Side-chain changes in a nanobody directed at a putative pre-16S rRNA nuclease

A phenylalanine on a β-strand marked the site on this target, a putative pre-16S rRNA nuclease from a Planctomycetota bacterium. A leucine and an isoleucine joined it in a hydrophobic patch, flanked by charged residues. All structures and binding outcomes described here were predicted by computer, and none came from an experiment.

Target sequence: MGKLLGLDHGDKRFGIALSDAGKVIATPRRVVEGVAALWDAIGALVEEEDIEAIVLGLPLNMDGSEGPRARKVIEFSRELEKRTGLQVYFWDERLSSFEAESALSEAGVHGHKRKSKVDMVAAQIILQGYLNDLNEEPPVTQG

Starting nanobody: EVQLVESGGGVVQPGGSLRLSCVASRIRRSLANIAWYRQTPGNQRDWLATIFNGDATIYADSVKGRFTVSRDNAKNTVYLQMNSLRPEDTALYYCRDDFYTYWGQGTLVTVSS

This is the structural model for those sequences.
């Protein structure tokens, strides 16, 4: 019974989150800079944390079309599967980026100095969205 | 309990077309993201395409322009329209959603002269 790894793919920085073994709660783990460092971090996590599958955020255009960034992430997903041997699931980022920005604004973190925190929270929100859907429970409504 | 059942496979000549169906039985909720895969003996399942809730679609390069995914929510069905089929498209085809851990039996597509 393994954990899931949530991944927010950027050009230079990558946010990582992990689930618990019961696949209920996503927790932010780290931000990694550079693709070489990302492969090292994923390799270590796969060994150390018993990772079963990867949830990869997909940055579609707002109209739902595939832009250059989504195309890069799709290509990256093929390499990710080859290197890890793990199933990769796509998750639509259009909802998750807004939530991460809102959470950081509420905490008073603004501007470029919050980019690392935004990346890590975005990965958490991507993975949590997937976990909520996996468990077939309605989203918790905070009235 | 939710089960996804693939159908529509068959034998077709190169250049031909087929439409596969992915039908949910006993579903108590709308279909979420649905992905199509295919597999040949001795190989990993290859991802082909995904349709997201809200009908955005993405495709693997190997099928882009030839395959189209669509959804009919009233019938709880996702389709894979396969055009310009080639012998290398011969495989067992599967659909899967985000919250299933099981593969179905799949539907066999054979492309041969």
């Amino acid at each position: 019974m393994g954990k899931l790894l949530g991944l927010d793919h950027g050009d230079k920085r990558f946010g990582i989150a992990l689930s618990d073994a019961g696949k209920v709660i996503a927790t932010p783990r780290r931000v990694v800079e550079g693709v070489a460092a990302l492969w090292d971090a994923i390799g270590a996590l796969v060994e150390e944390e018993d990772i079963e599958a990867i949830v990869l955020g997909l940055p579609l255009n707002m109209d739902g079309s595939e832009g250059p960034r989504a195309r890069k992430v799709i290509e990256f997903s093929r390499e990710l599967e080859k290197r890890t041997g793990l199933q990769v699931y796509f998750w639509d980022e259009r909802l998750s980026s807004f939530e991460a920005e809102s959470a950081l604004s509420e905490a008073g973190v603004h501007g470029h100095k919050r980019k690392s925190k935004v990346d890590m929270v975005a990965a958490q929100i991507i993975l949590q969205g997937y976990l909520n859907d996996l468990n077939e429970e309605p989203p918790v409504t905070q009235g | 309990e939710v089960q996804l059942v693939e159908s529509g496979g068959g034998v077709v000549q190169p250049g031909g077309s087929l439409r596969l169906s992915c039908v949910a039985s006993r579903i108590r909720r709308s279909l979420a993201n649905i992905a199509w895969y295919r597999q040949t003996p001795g190989n990993q399942r290859d991802w082909l395409a995904t349709i997201f809730n809200g009908d955005a679609t993405i495709y693997a390069d190997s099928v882009k322009g030839r395959f189209t995914v669509s959804r009919d929510n009233a019938k709880n069905t996702v389709y894979l329209q396969m055009n310009s089929l080639r012998p290398e498209d011969t495989a067992l085809y599967y659909c899967r959603d985000d919250f299933y851990t099981y593969w179905g039996q799949g539907t066999l597509v054979t492309v041969s002269s």

Residues are numbered sequentially along each chain, without an antibody numbering scheme. Initially, the nanobody's framework W47 and CDR2 residues F52 and I58 covered the target's F90 and parts of the surrounding patch (L58, I74), while CDR1 and CDR3 reached the helix bearing target Y130, D133 and L134. Each mutant was made from, and compared with, the best design at that point, called the reference. All changes were in the nanobody.

1. Y59→D in CDR2 was combined with R96→Y in CDR3. Y59 had grazed target E66 and I74, and R96 had grazed target Q87 and Y89. The mutant was predicted to bind more weakly and had no reliable pose. An aspartate near E66 may have been repelled, but neither change was tested alone.

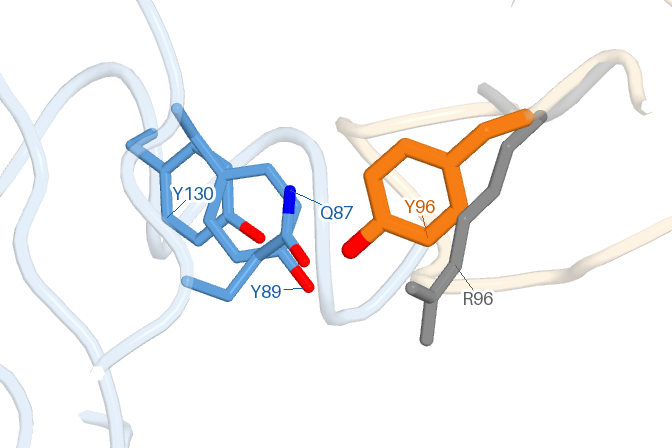
R96→Y, overlaid on the earlier pose near target Q87, Y89 and Y130, with the old side chain gray, the new one orange and the target's residues blue. Here and below, any dashes link polar atoms that lie close in one sampled model; the description keeps to bonds found in a majority of the models.

2. F52→Y altered a CDR2 ring that lay against target L58, F90 and D92, while F99→L altered a CDR3 ring resting on target D133 and L134. Predicted affinity fell, and the nanobody could not be placed with confidence. The added hydroxyl may have suited the hydrophobic patch poorly, and leucine offered nothing to the charge of D133.

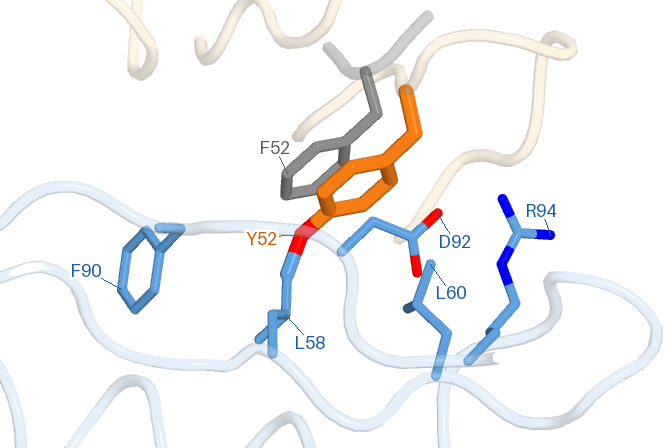
F52→Y with target L58, L60, F90, D92 and R94.

3. This mutant carried R29→Q, I58→R and D98→N. In CDR1, R29 had formed a salt bridge and a hydrogen bond with target D133. I58 had sat on target L58, I74 and F90, and D98 in CDR3 had leaned on target Y130 and bonded to it through its own backbone. The changes were predicted to weaken binding, and no dependable pose emerged. Removing a partner for D133 and pushing a charge into the hydrophobic patch were both plausible causes.

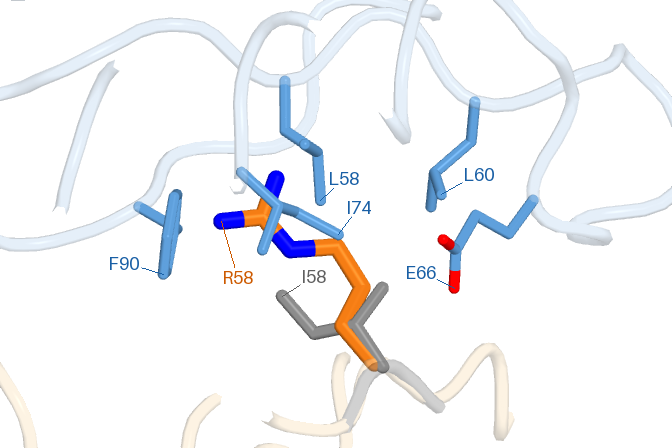
I58→R, overlaid on the earlier pose, with target L58, L60, E66, I74 and F90.

4. I58→T changed the same patch-covering isoleucine, and Y100→R replaced a CDR3 tyrosine that only brushed target Y89. The modelled interaction got weaker, leaving the pose uncertain. Threonine kept the branched shape of isoleucine, but its hydroxyl probably made it a poorer partner for a nonpolar surface. The arginine could also have contributed.

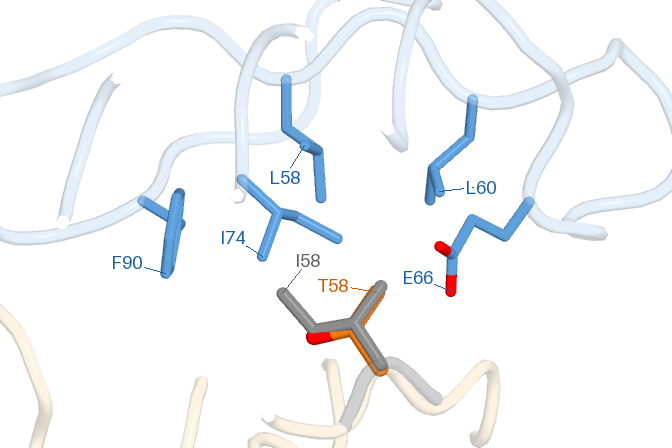
I58→T, overlaid on the earlier pose, with target L58, L60, E66, I74 and F90.

5. G54→S added a side chain at a CDR2 position with no lasting contact, and F99→R replaced the ring on target D133 and L134. Predicted affinity rose, and the mutant became the reference. S54 hydrogen-bonded to target R94. R99 retained the packing and formed a salt bridge with D133, while the nanobody's R29 lost its own. Arginine probably suited this spot because its aliphatic stem could lie against the leucine while its charged tip met the aspartate.

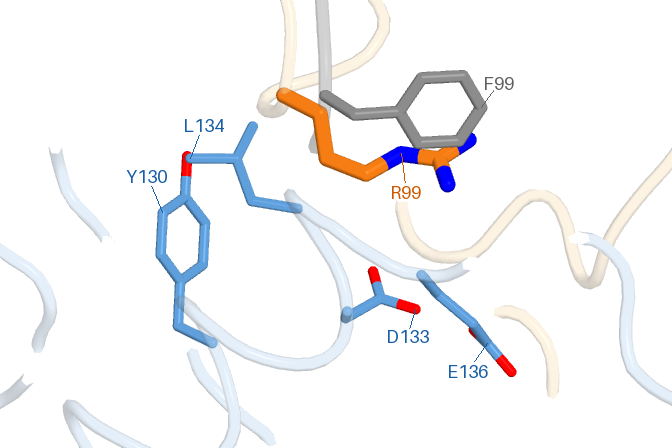
F99→R with target Y130, D133, L134 and E136.

6. S30→R, F52→L and T101→G were made together. S30 (CDR1) and T101 (CDR3) had only skimmed target E136 and E52, respectively, whereas F52 had rested on target L58, L60, F90 and D92. The mutant was predicted to bind far more tightly and was carried forward. R30 and G101 made no persistent contacts, and L52 packed only against F90. The nanobody's N53 gained a hydrogen bond to target D133, and S54 switched from target R94 to D92. Its W47 and A56 drew away from target F90 and G64, respectively. The smaller leucine may have let CDR2 settle into these polar contacts, although its effect was not isolated.

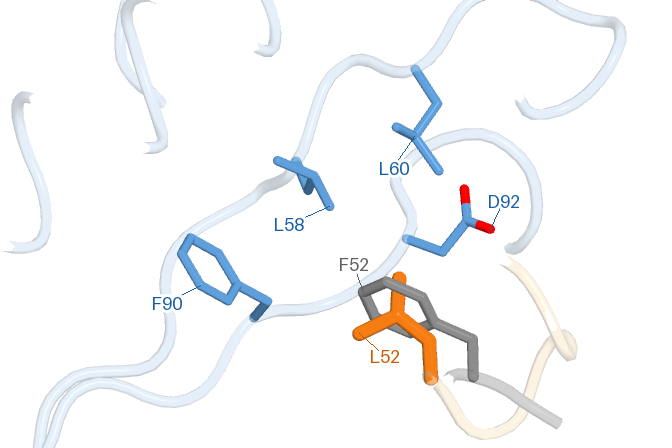
F52→L with target L58, L60, F90 and D92.

7. R29→H replaced an arginine now hydrogen-bonded to the backbone of target L134, and G101→S replaced a glycine with no stable contact. Predicted affinity fell sharply. Neither new residue engaged the target. The nanobody also lost the R99 salt bridge to target D133 and the Y59 backbone bond to target E66. These indirect losses may have contributed, though the contacts did not show how they arose.

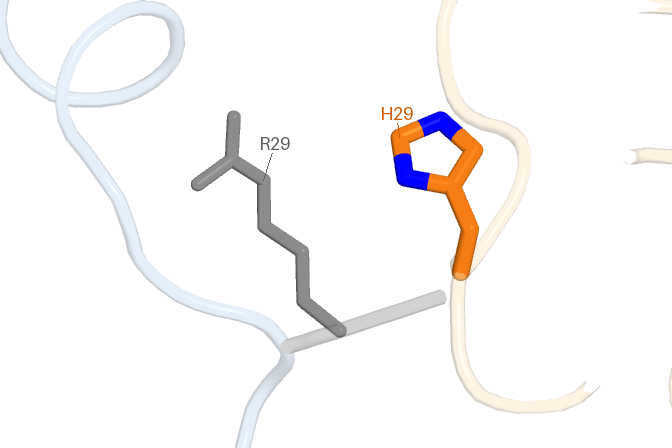
R29→H, with the old nanobody overlaid on the new pose and no target residue near enough to draw.

8. R28→W changed a CDR1 residue that just reached target P138, and D98→L changed one now lying against target Y89. The pair was predicted to impair binding severely, and no trustworthy pose was found. Leucine could in principle pack against a tyrosine, so the earlier contacts did not explain the loss.

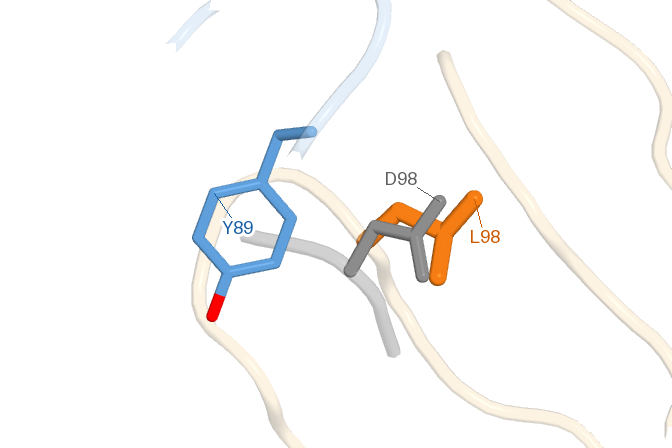
D98→L beside target Y89.

9. R28→L, R29→N and N33→K all fell in CDR1. R28 had grazed target P138, while R29 and N33 had hydrogen-bonded to the backbones of target L134 and F90, respectively. The modelled interaction got much weaker. In a shifted pose, L28 lay on target V140, N29 brushed target P139, and K33 formed a salt bridge with target D133. W47, R96 and D98 of the nanobody gained contacts, while S54 and R99 lost packing. The gains apparently did not offset the losses, which included the bond to the F90 backbone.

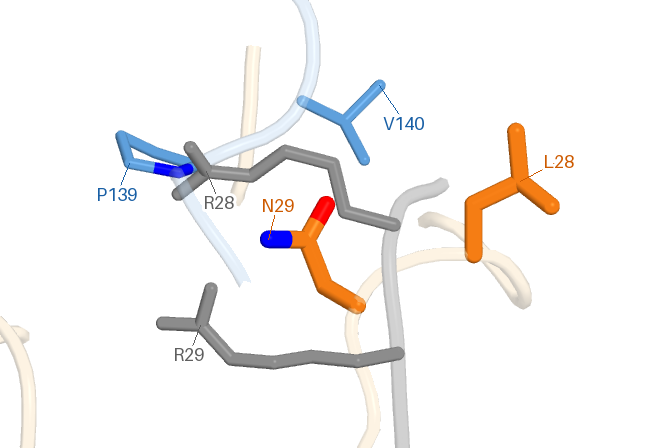
R28→L and R29→N near target P139 and V140, with the old nanobody overlaid on the new pose.

10. L52→I and A56→D were paired in CDR2. L52 had packed against target F90, and A56 had lightly touched target L60, G64, D92 and R94. The mutant was predicted to bind much more weakly, and its placement was unresolved. Branching nearer the backbone may have spoiled the fit on F90, or the new carboxylate may have been repelled by D92.

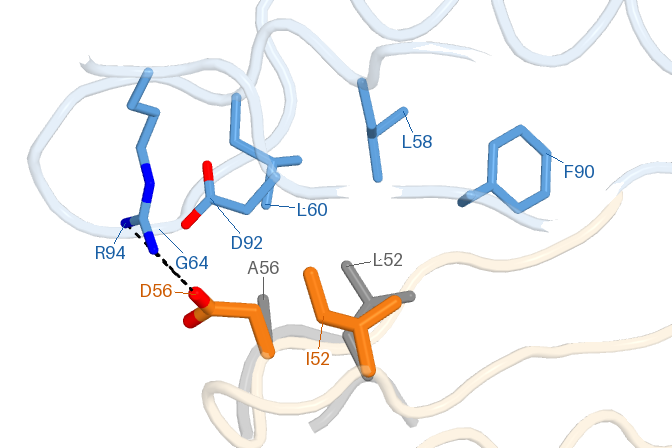
L52→I and A56→D with target L58, L60, G64, F90, D92 and R94.

11. S54→R and Y59→P also lay in CDR2. S54 had nestled against target D92 and hydrogen-bonded to it, and the Y59 backbone had bonded to target E66. Predicted affinity fell steeply, with no credible pose. Arginine may have been too large for the space beside D92 and too close to target R94. Proline lacks an amide hydrogen and could have disrupted the backbone bond.

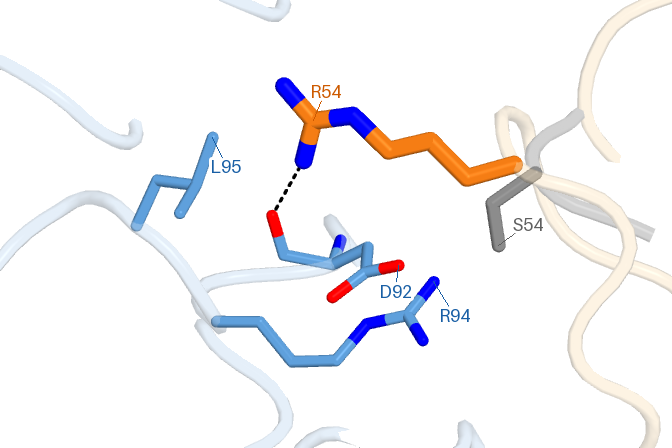
S54→R with target D92, R94 and L95.

12. A56→W enlarged the CDR2 residue that skirted target L60, G64, D92 and R94. It came with I58→L, where the isoleucine had covered target L58, E66, I74 and F90. These changes were predicted to weaken binding greatly, and modelling did not settle on a pose. The indole was probably too bulky, although the loss of β-branching at position 58 might also have mattered.

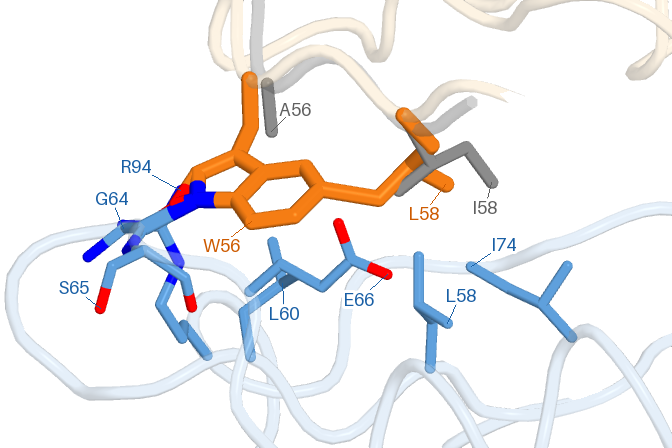
A56→W and I58→L with target L58, L60, G64, S65, E66, I74 and R94.

13. A32→K and N33→Q lengthened adjacent CDR1 side chains. A32 had made no regular contact, and N33 had bonded to the backbone of target F90. The pair was predicted to improve binding and was retained. The pose shifted, with K32 forming a salt bridge to target D133 and Q33 preserving the backbone bond. In the framework, Y37 bonded to target E81, D46 paired with target R78, and W47 returned to F90. R29 lost its bond to target L134, and R99 its packing on target Y130. Unlike mutant 9, this arrangement reached D133 without giving up the F90 backbone, which may explain the difference.

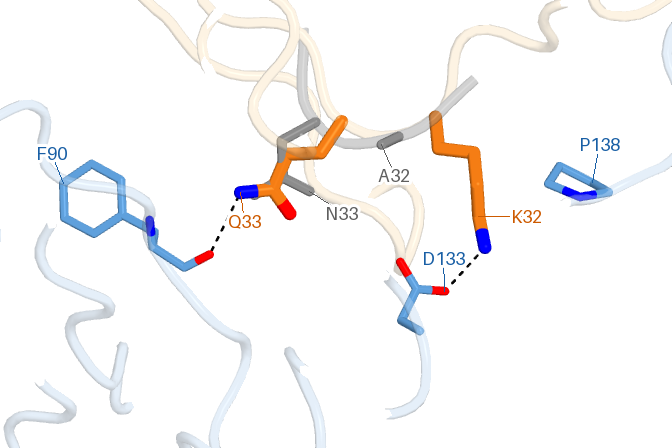
A32→K and N33→Q with target F90, D133 and P138.

14. I58→V shortened the CDR2 residue on target L58, E66, I74 and F90, and Y100→H replaced a CDR3 ring now resting on target L134. The modelled interaction got stronger, making this mutant the reference. V58 kept the same partners, whereas H100 only brushed target Y89 and L134. S54 gained packing against target L95, and the nanobody's D46 lost its salt bridge. Valine, both β-branched and nonpolar, may have allowed CDR2 to sit closer, but the contacts did not clearly account for the gain.

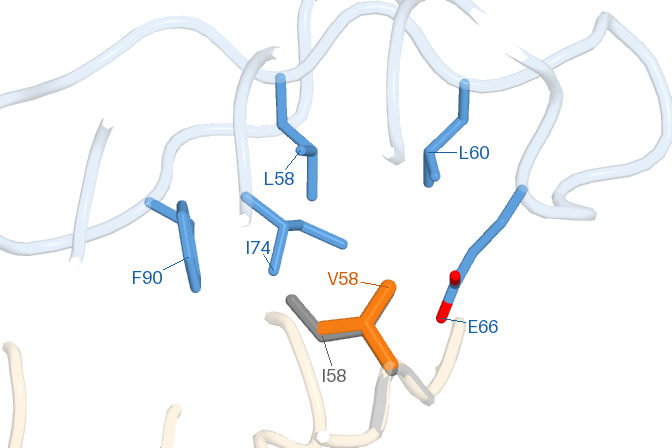
I58→V with target L58, L60, E66, I74 and F90.

15. K32→R in CDR1 accompanied R99→L in CDR3. K32 had formed salt bridges with target D133 and E136. R99 had paired with target D133 and E137, lain against L134, and made backbone-mediated hydrogen bonds with Y130, D133 and L134. Predicted affinity fell markedly. The pose shifted, and R32 held D133 but not E136, while L99 kept only the packing on L134. Q33 and D98 gained contacts, but Y37, W47 and S54 lost some. Loss of the polar network around R99 was the likeliest cause, though it was not tested alone.

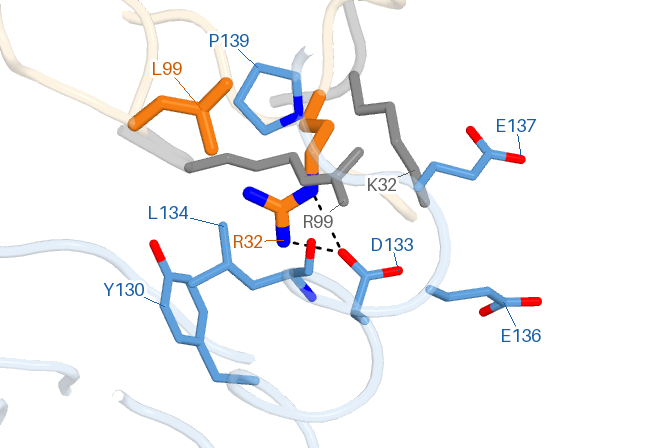
K32→R and R99→L with target Y130, D133, L134, E136, E137 and P139.

The best design overall was mutant 14, which had a confidently modelled interface and was predicted to bind far more tightly than the starting nanobody. It carried S30→R, A32→K, N33→Q, F52→L, G54→S, I58→V, F99→R, Y100→H and T101→G.

Final nanobody: EVQLVESGGGVVQPGGSLRLSCVASRIRRRLKQIAWYRQTPGNQRDWLATILNSDATVYADSVKGRFTVSRDNAKNTVYLQMNSLRPEDTALYYCRDDRHGYWGQGTLVTVSS

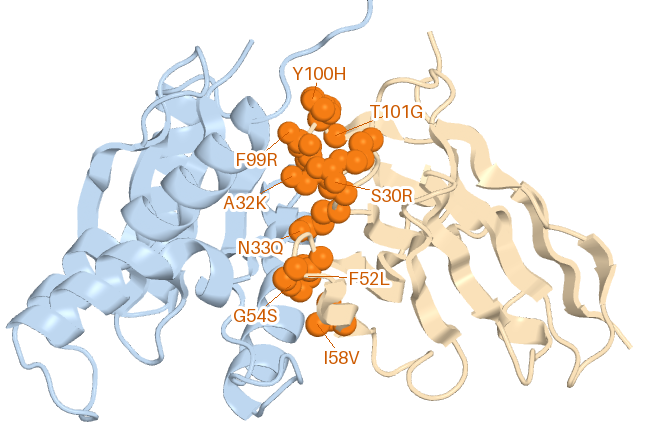
The whole final complex, with the target pale blue, the nanobody pale orange and side chains differing from the start shown as orange spheres.

The predictions favored nonpolar cover for target L58, I74 and F90, supplied by the nanobody's W47 and the compact L52 and V58. They favored long basic side chains, K32 and R99, facing the acidic target residues D133, E136 and E137. An amide at position 33 bonded to the F90 backbone, N53 bonded to D133, and a small hydroxyl at position 54 met D92. Around the edges, the nanobody's Y59 and K64 held target E66, while Y37, R96, D98, G101 and W103 together engaged target E81 and the Q87–Y89 strand.

Because changes were always made in groups, the cautions are tentative. The predictions disfavored mutants with polar or charged residues at position 58, tyrosine or isoleucine at 52, bulk or charge at 54 and 56, aspartate or proline at 59, and leucine at 98 or 99.